Scientist: The target is a phage protein from Gammaproteobacteria, possibly just one domain of it. Its largely helical site mixes oily and aromatic side chains with charged ones, so how does a binder cover the former without stranding the latter away from water? We start from a 70-residue minibinder.

Target: MTTLALEIHNKGLMQALSQGPELLKKHVQQAVLRSVMEIARDARRNAPKAYSTLTHSIIQRMVDPLTGEVVAGVDYAQMVEEGTGPGGWPSDRTMLDWIHAKHIEPRDPTMDQQDLAFVMARSIALRGTPAQPYLKPALQSNKAKAERRINRAINAALKEMGQ

Starting binder: SEEDEAEVEALIEKMDNAPRNVENQVKELDAIQELPPEQQQRAGKVLLERLAAIGMSPREFVAYLEKLAQ

In silico complex, binder last:
Amino acid sequence: MTTLALEIHNKGLMQALSQGPELLKKHVQQAVLRSVMEIARDARRNAPKAYSTLTHSIIQRMVDPLTGEVVAGVDYAQMVEEGTGPGGWPSDRTMLDWIHAKHIEPRDPTMDQQDLAFVMARSIALRGTPAQPYLKPALQSNKAKAERRINRAINAALKEMGQ
Amino acid sequence: SEEDEAEVEALIEKMDNAPRNVENQVKELDAIQELPPEQQQRAGKVLLERLAAIGMSPREFVAYLEKLAQ
């Protein structure tokens, strides 16, 4: 199963913070967590309305103390975000298998279902699909706020340490 | 969900009221492919029925798409 994940990190800054006082790490970790929660919320709002399964699969999590990520947990998440150009999809057989797995009982498909899978797979292979970004716009719209929240967390920790 | 089903029903209604020609059927295919894969089957069946109504098999439709891609 392939999922789409987007991570928030500034590796140089986060590595330096990971080696600092525990109080500072705690404040920054909380700021990062809140930031990925807001990004995940906005990604769910940005997702195309027809894609409720995709929307409900979008979660946030911390992958280490100072690194958070937002994950879309459906196999087609990357295709929706980025689209494909012509020939950018898996082979016709792989795409047909995926369509069958999503829409067909264990029995053999009807002729109509086979015809539909054939047309859809060939169309995607020949023409690609358009991008419908949901995750990257959520990151971009929240980037400045996340930076301000992290800076405030640093300042609050330093003040608390000096007192 | 109710909103997802409403979106599929709206697409089908639009297709039922649209002209029946191969050029329009390509646009209908585009609209269907914007739906999540799990929701494409109902509108896709309508597309195949509309192709059959103009005497076009799925293989002929794909050949038309291949010609457009050249």
């Amino acid at each position: 199963m392939t999922t789409l994940a987007l991570e928030i990190h500034n590796k140089g800054l986060m590595q330096a913070l990971s080696q600092g006082p525990e109080l500072l790490k705690k404040h920054v970790q909380q700021a990062v967590l809140r930031s990925v929660m807001e990004i995940a919320r906005d990604a769910r709002r940005n997702a195309p309305k027809a894609y409720s399964t995709l929307t409900h699969s979008i979660i946030q999590r911390m992958v280490d103390p100072l690194t958070g990520e937002v994950v879309a947990g459906v196999d087609y998440a990357q295709m929706v975000e980025e689209g494909t150009g012509p020939g950018g999809w898996p082979s016709d057989r792989t795409m047909l298998d995926w369509i069958h797995a999503k829409h067909i009982e264990p029995r053999d498909p009807t002729m109509d279902q086979q015809d539909l899978a054939f047309v859809m797979a060939r169309s995607i292979a020949l023409r690609g699909t358009p991008a419908q970004p949901y995750l990257k716009p959520a990151l971009q719209s929240n980037k400045a706020k996340a930076e301000r929240r992290i800076n405030r967390a640093i300042n609050a920790a330093l003040k608390e340490m000096g007192q | 969900s109710e909103e997802d089903e409403a979106e599929v029903e709206a697409l089908i209604e639009k297709m039922d009221n649209a002209p029946r020609n191969v050029e329009n059927q390509v646009k209908e295919l585009d609209a269907i492919q914007e739906l999540p894969p799990e929701q494409q089957q109902r509108a896709g069946k309508v597309l195949l029925e509309r192709l059959a109504a103009i005497g076009m098999s799925p293989r002929e439709f794909v050949a038309y798409l291949e010609k457009l891609a050249q």

Colleague: That starting binder has no reliably predicted placement on the target. All the structures and binding outcomes here are computed, not measured.

Scientist: Does changing the binder's serine 1 to aspartate, lysine 45 to histidine and leucine 48 to phenylalanine enhance binding?

Colleague: No, it reduces predicted binding. These mutations affect the N-terminus and helix 3, but neither design docks convincingly, so contacts cannot explain the drop.

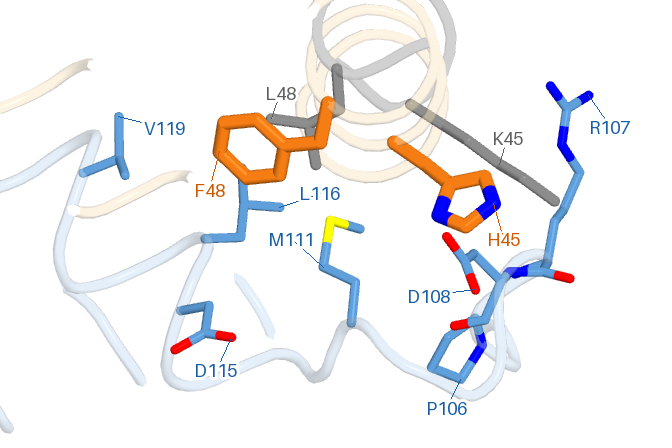
Leucine 48 to phenylalanine and lysine 45 to histidine near target Asp115 and Leu116, with old side chains gray, new ones orange and target residues blue. The close-ups each come from a single predicted structure, whose polar contacts are dashed; some don't hold up in repeat predictions, and the text doesn't count them.

Scientist: What do isoleucine 32 to phenylalanine, proline 37 to valine and valine 62 to isoleucine do to the interaction?

Colleague: They loosen it in the model. These hydrophobic swaps in helices 2, 3 and 4 leave the placement uncertain, with no contacts to interpret. The start remains our baseline.

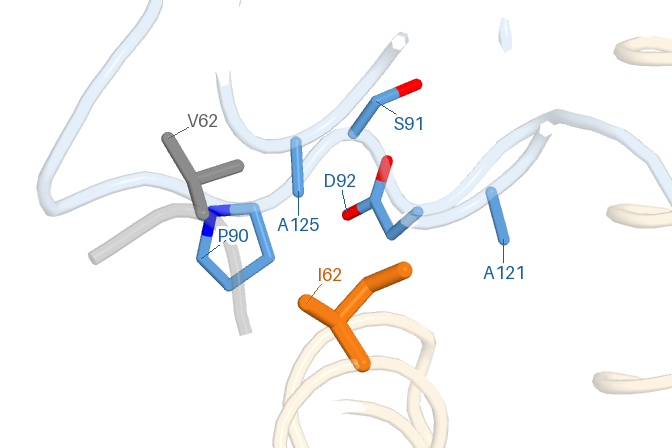
Valine 62 to isoleucine, with target Pro90, Ala121 and Ala125.

Scientist: Are glutamate 34 to alanine and glutamine 41 to glutamate worth making?

Colleague: Probably, yes. A gain is predicted, and a credible pose appears. Glu41 in helix 3 hydrogen-bonds to target Gln113 and lies against Ile99 and Leu116, while Ala34 in helix 2 grazes target Tyr51 and Gln132. The carboxylate is a good hydrogen-bond acceptor, but either mutation could be responsible. Both enter the baseline.

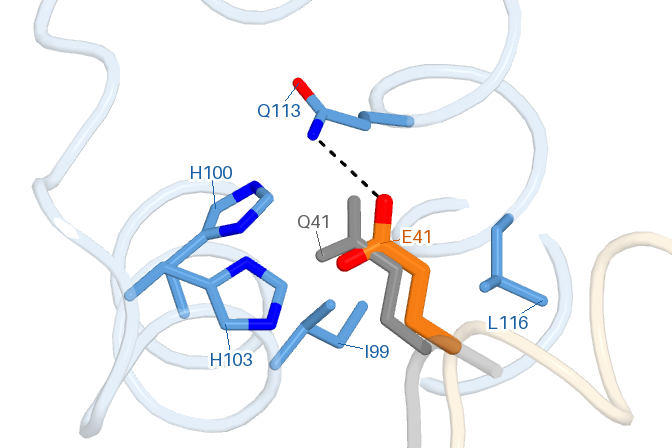
Glutamine 41 to glutamate, with target Ile99, Gln113 and Leu116.

Scientist: Does leucine 48 to phenylalanine alone improve binding?

Colleague: No, predicted binding falls. Leu48 rests against target Asp115 and Leu116, and with phenylalanine the pose becomes unreliable. The larger, rigid ring may fit poorly there.

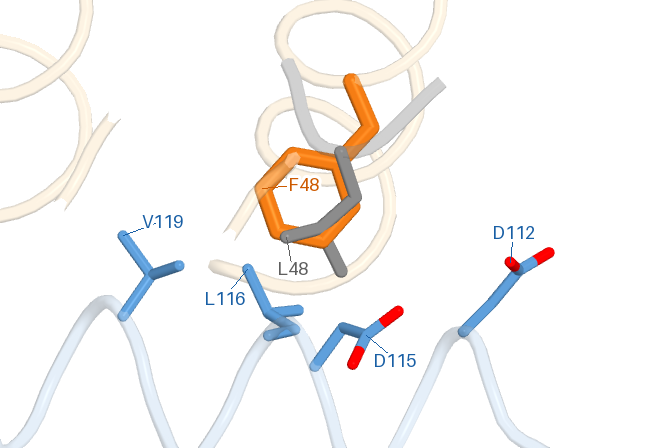
Leucine 48 to phenylalanine, with target Asp115, Leu116 and Val119.

Scientist: What happens with leucine 29 to alanine, proline 37 to aspartate and alanine 69 to asparagine?

Colleague: The modelled interaction loosens greatly, leaving no dependable pose. In the baseline, Leu29 covers target Met120, Pro37 meets Tyr76 and Trp98, and Ala69 just brushes Leu126. Losing hydrophobic packing could explain it, though this step cannot separate the mutations.

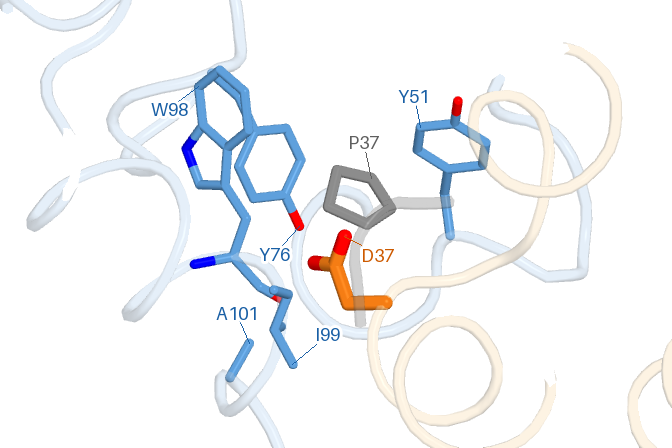
Proline 37 to aspartate, with target Tyr76, Trp98 and Ile99.

Scientist: Would aspartate 4 to phenylalanine and proline 36 to tyrosine pay off?

Colleague: Probably not; a steep fall is predicted. Asp4 in helix 1 touches target Ala50, and Pro36, in the loop before helix 3, sits against Ala50 and Tyr51. The variant has no clear placement, perhaps because the aromatic rings crowd this target loop.

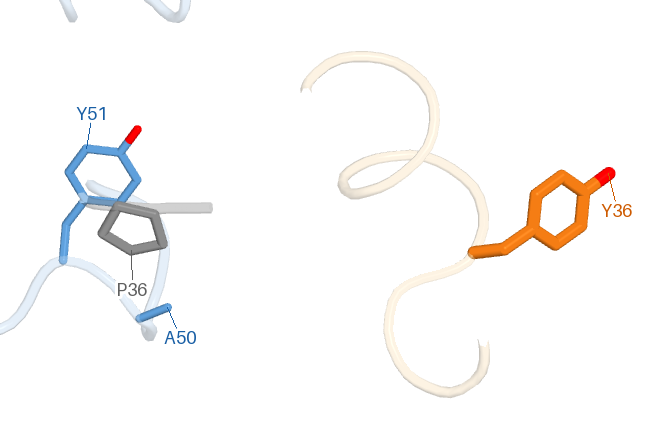
Proline 36 to tyrosine, with target Ala50 and Tyr51.

Scientist: Do serine 1 to aspartate, glutamine 40 to methionine and lysine 45 to histidine enhance binding?

Colleague: Yes, they enhance predicted binding, and all three join the baseline. In helix 3, Met40 settles against target Met95 and Met120, and His45 against Asp112 and Gln113, where their predecessors made only glancing contact. Asp1 now skims target Ser52. The binder's Gln33 also trades a hydrogen bond to the backbone of target Met120 for one to that of Gly128. Flexible, nonpolar methionine plausibly suits its methionine neighbors, but the credit belongs to the set.

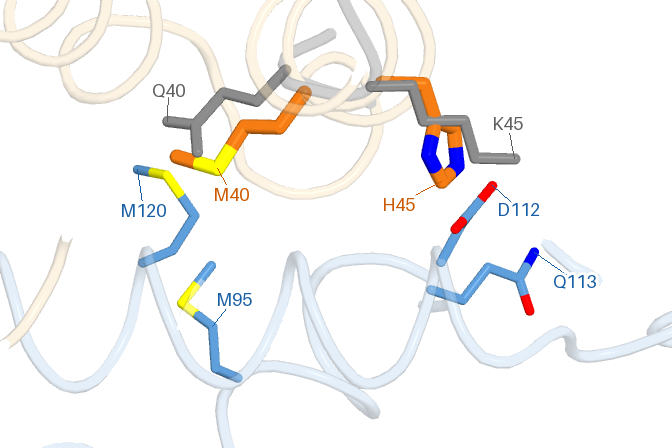
Glutamine 40 to methionine and lysine 45 to histidine, with target Met95, Asp112, Gln113 and Met120.

Scientist: What does proline 37 to aspartate do by itself?

Colleague: It sharply loosens the predicted interaction, and the pose is no longer trustworthy. Pro37, at the start of helix 3, nestles among target Tyr76, Met95 and Trp98. Aspartate probably pays heavily to shed water there, and it lacks proline's nonpolar ring.

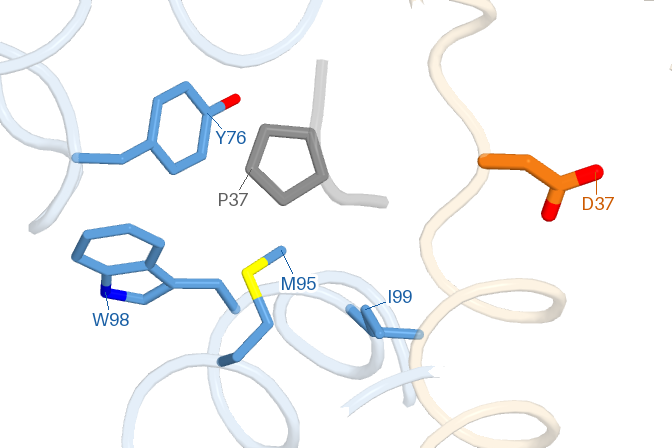
Proline 37 to aspartate, with target Tyr76, Met95 and Trp98.

Scientist: Is it worth trying valine 22 to isoleucine with proline 36 to glycine?

Colleague: Probably not; binding is predicted to fall a long way, with no settled pose. Val22 in helix 2 has no consistent target contact, whereas Pro36 meets target Ala50 and Tyr51. Glycine would remove that packing and slacken the loop, though the isoleucine could also matter.

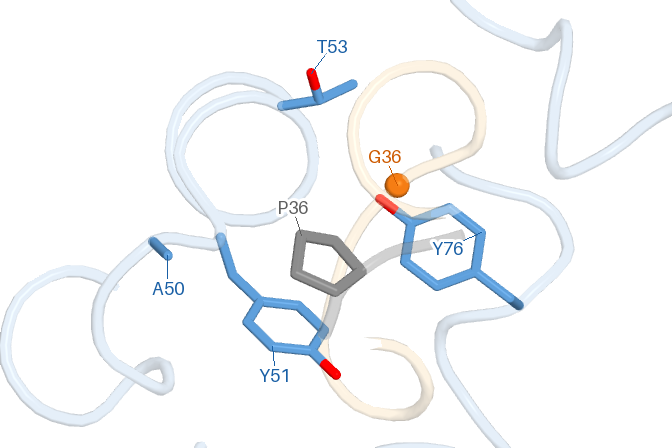
Proline 36 to glycine, with target Ala50 and Tyr51.

Scientist: Do leucine 29 to phenylalanine, glutamine 33 to phenylalanine and glutamate 41 to alanine strengthen binding?

Colleague: No, predicted binding is much weaker and the docking uncertain. From helix 2, Leu29 contacts target Met120 and Ser123, while Gln33 lies along Met120 and Ile124 and hydrogen-bonds to Ser123 and the Gly128 backbone. The new side chains can make neither those bonds nor Glu41's bond to target Gln113, which may explain the loss.

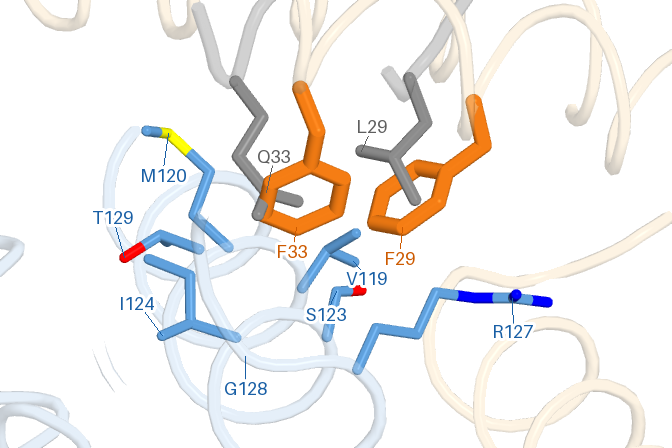
Glutamine 33 to phenylalanine and leucine 29 to phenylalanine, with target Met120, Ser123 and Gly128.

Scientist: How do glutamate 38 to glutamine and alanine 69 to serine affect the interaction?

Colleague: They loosen it in the prediction. Glu38 in helix 3 hydrogen-bonds to target Thr53 and Tyr76, but Gln38 only grazes Trp98 and Lys102. The binder's Pro37 also loses target Tyr76, and Met40 loses Met95. Position 69 brushes target Leu126 either way, so the likelier cause is losing a carboxylate that accepts bonds from both hydroxyls.

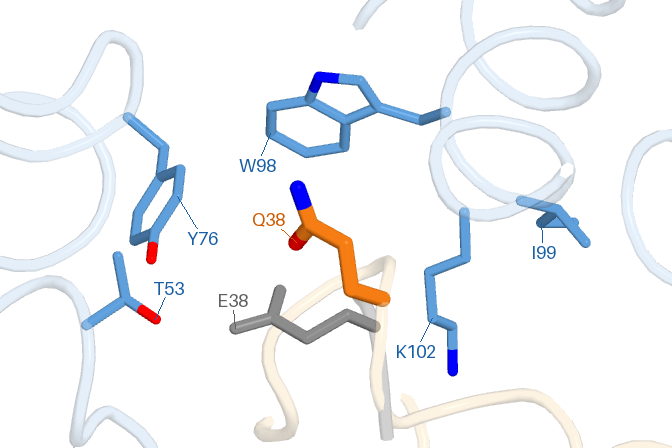
Glutamate 38 to glutamine, with target Thr53, Tyr76 and Lys102.

Scientist: Are glutamine 33 to methionine and methionine 40 to arginine worthwhile?

Colleague: Probably not; a large loss is expected, and no convincing pose remains. Methionine cannot reproduce Gln33's hydrogen bonds, and arginine brings charge to where Met40 meets target Met95 and Met120. Either could be costly.

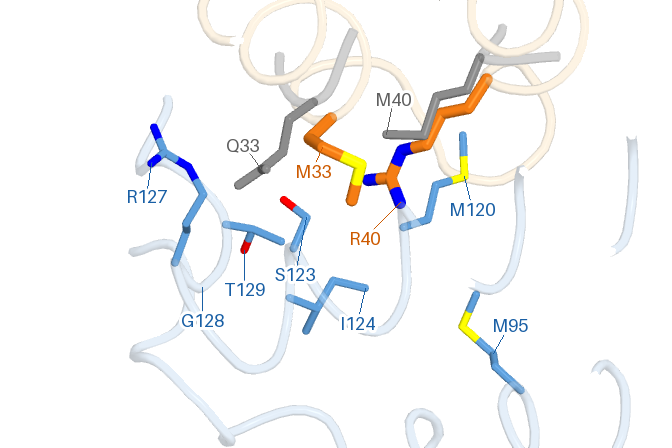
Glutamine 33 to methionine and methionine 40 to arginine, with target Met95, Met120 and Ser123.

Scientist: Does binding improve with proline 37 to valine, glutamate 41 to methionine and leucine 48 to phenylalanine?

Colleague: No, it drops steeply in the model, and the placement becomes doubtful. This step alters three helix 3 contacts: Pro37 with the target's aromatics, Glu41 with Gln113, and Leu48 with Leu116. Phe48 is already unfavorable alone on an earlier baseline, so the other two remain hard to judge.

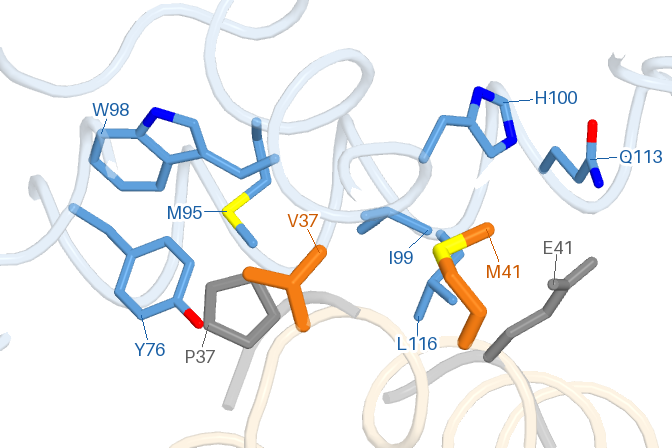
Glutamate 41 to methionine and proline 37 to valine, with target Tyr76, Trp98 and Gln113.

Scientist: What do glutamine 33 to tyrosine and histidine 45 to leucine do?

Colleague: They greatly loosen the predicted interaction, leaving no reliable pose. Tyrosine can hydrogen-bond, but probably not with Gln33's geometry, and leucine offers no polar group to target Asp112 and Gln113. Their separate effects are unknown.

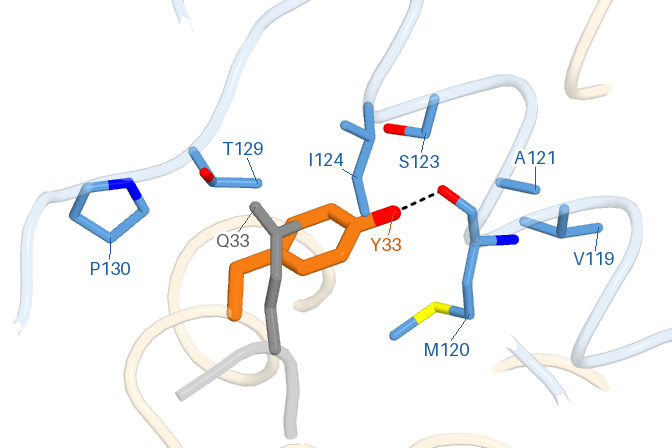
Glutamine 33 to tyrosine, with target Met120, Ser123 and Ile124.

Scientist: Is leucine 48 to alanine worth it?

Colleague: Probably not; predicted binding falls sharply and the pose becomes uncertain. Alanine is likely too short to reach target Asp115 and Leu116. With phenylalanine also disfavored, this position seems to need leucine's size and shape.

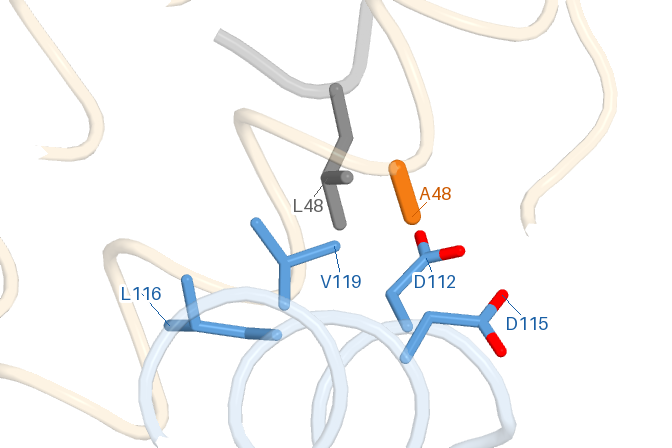
Leucine 48 to alanine, with target Asp115 and Leu116.

Scientist: Does glutamate 7 to valine enhance binding?

Colleague: Yes, it greatly enhances predicted binding, and it is kept. Both side chains touch target Ala50 from helix 1, but valine may better suit that methyl group. Elsewhere, the binder's Asp4 gains contact with target Ser52, Pro36 with Tyr76, and Pro37 with Ile99, suggesting a closer overall fit.

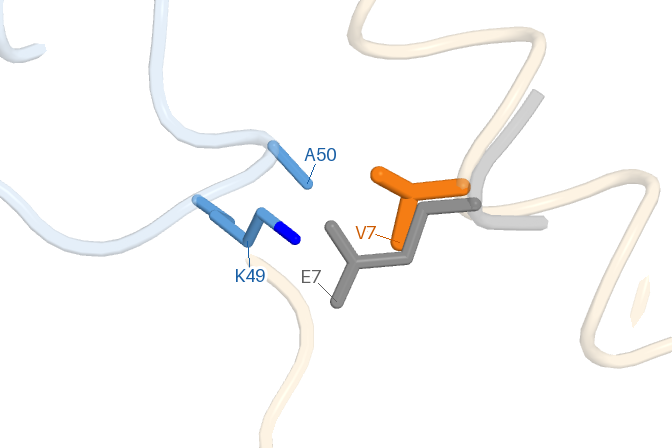
Glutamate 7 to valine, with target Lys49 and Ala50.

Scientist: Which design is best overall?

Colleague: That one, carrying Asp1, Val7, Ala34, Met40, Glu41 and His45. It has a confidently modelled interface and is predicted to bind far better than the start.

Final binder: DEEDEAVVEALIEKMDNAPRNVENQVKELDAIQALPPEQMERAGHVLLERLAAIGMSPREFVAYLEKLAQ

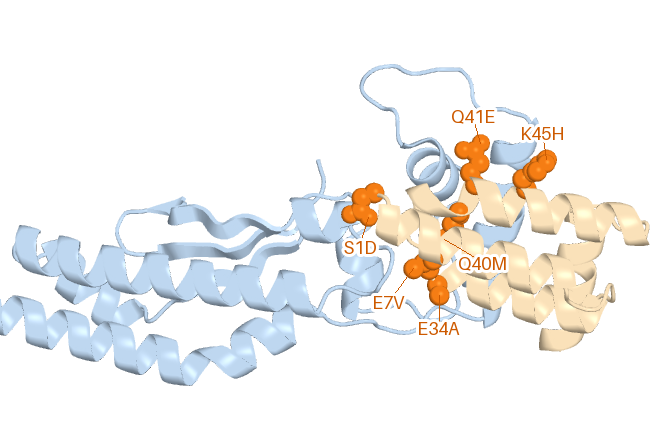
The final complex, with the target pale blue, the binder pale orange and side chains that differ from the start as orange spheres.

Scientist: So what does this target want from a binder?

Colleague: The predictions favor closely fitted nonpolar side chains: Val7 at target Ala50, Pro37 among Tyr76, Met95 and Trp98, and Leu48 against Leu116. Single mutations support those three. Combined mutations suggest keeping Pro36 by target Tyr51, and Leu29 and Met40 on Met120.

They also favor matched polar partners, again judged in combination: Gln33 for target Ser123 and Gly128, Glu38 for Thr53 and Tyr76, Glu41 for Gln113, and His45 for Asp112. In the final model, the binder's Asp4 also hydrogen-bonds to target Ser52, Asp30 forms a salt bridge with Arg127, and helix 4 lies along Phe118, Val119 and Leu126.

The predictions argue against aspartate at binder position 37 and a ring or a short side chain at 48, and, less certainly, against charge at 40, aromatics at 29, 33 or 36, and giving up those hydrogen bonds.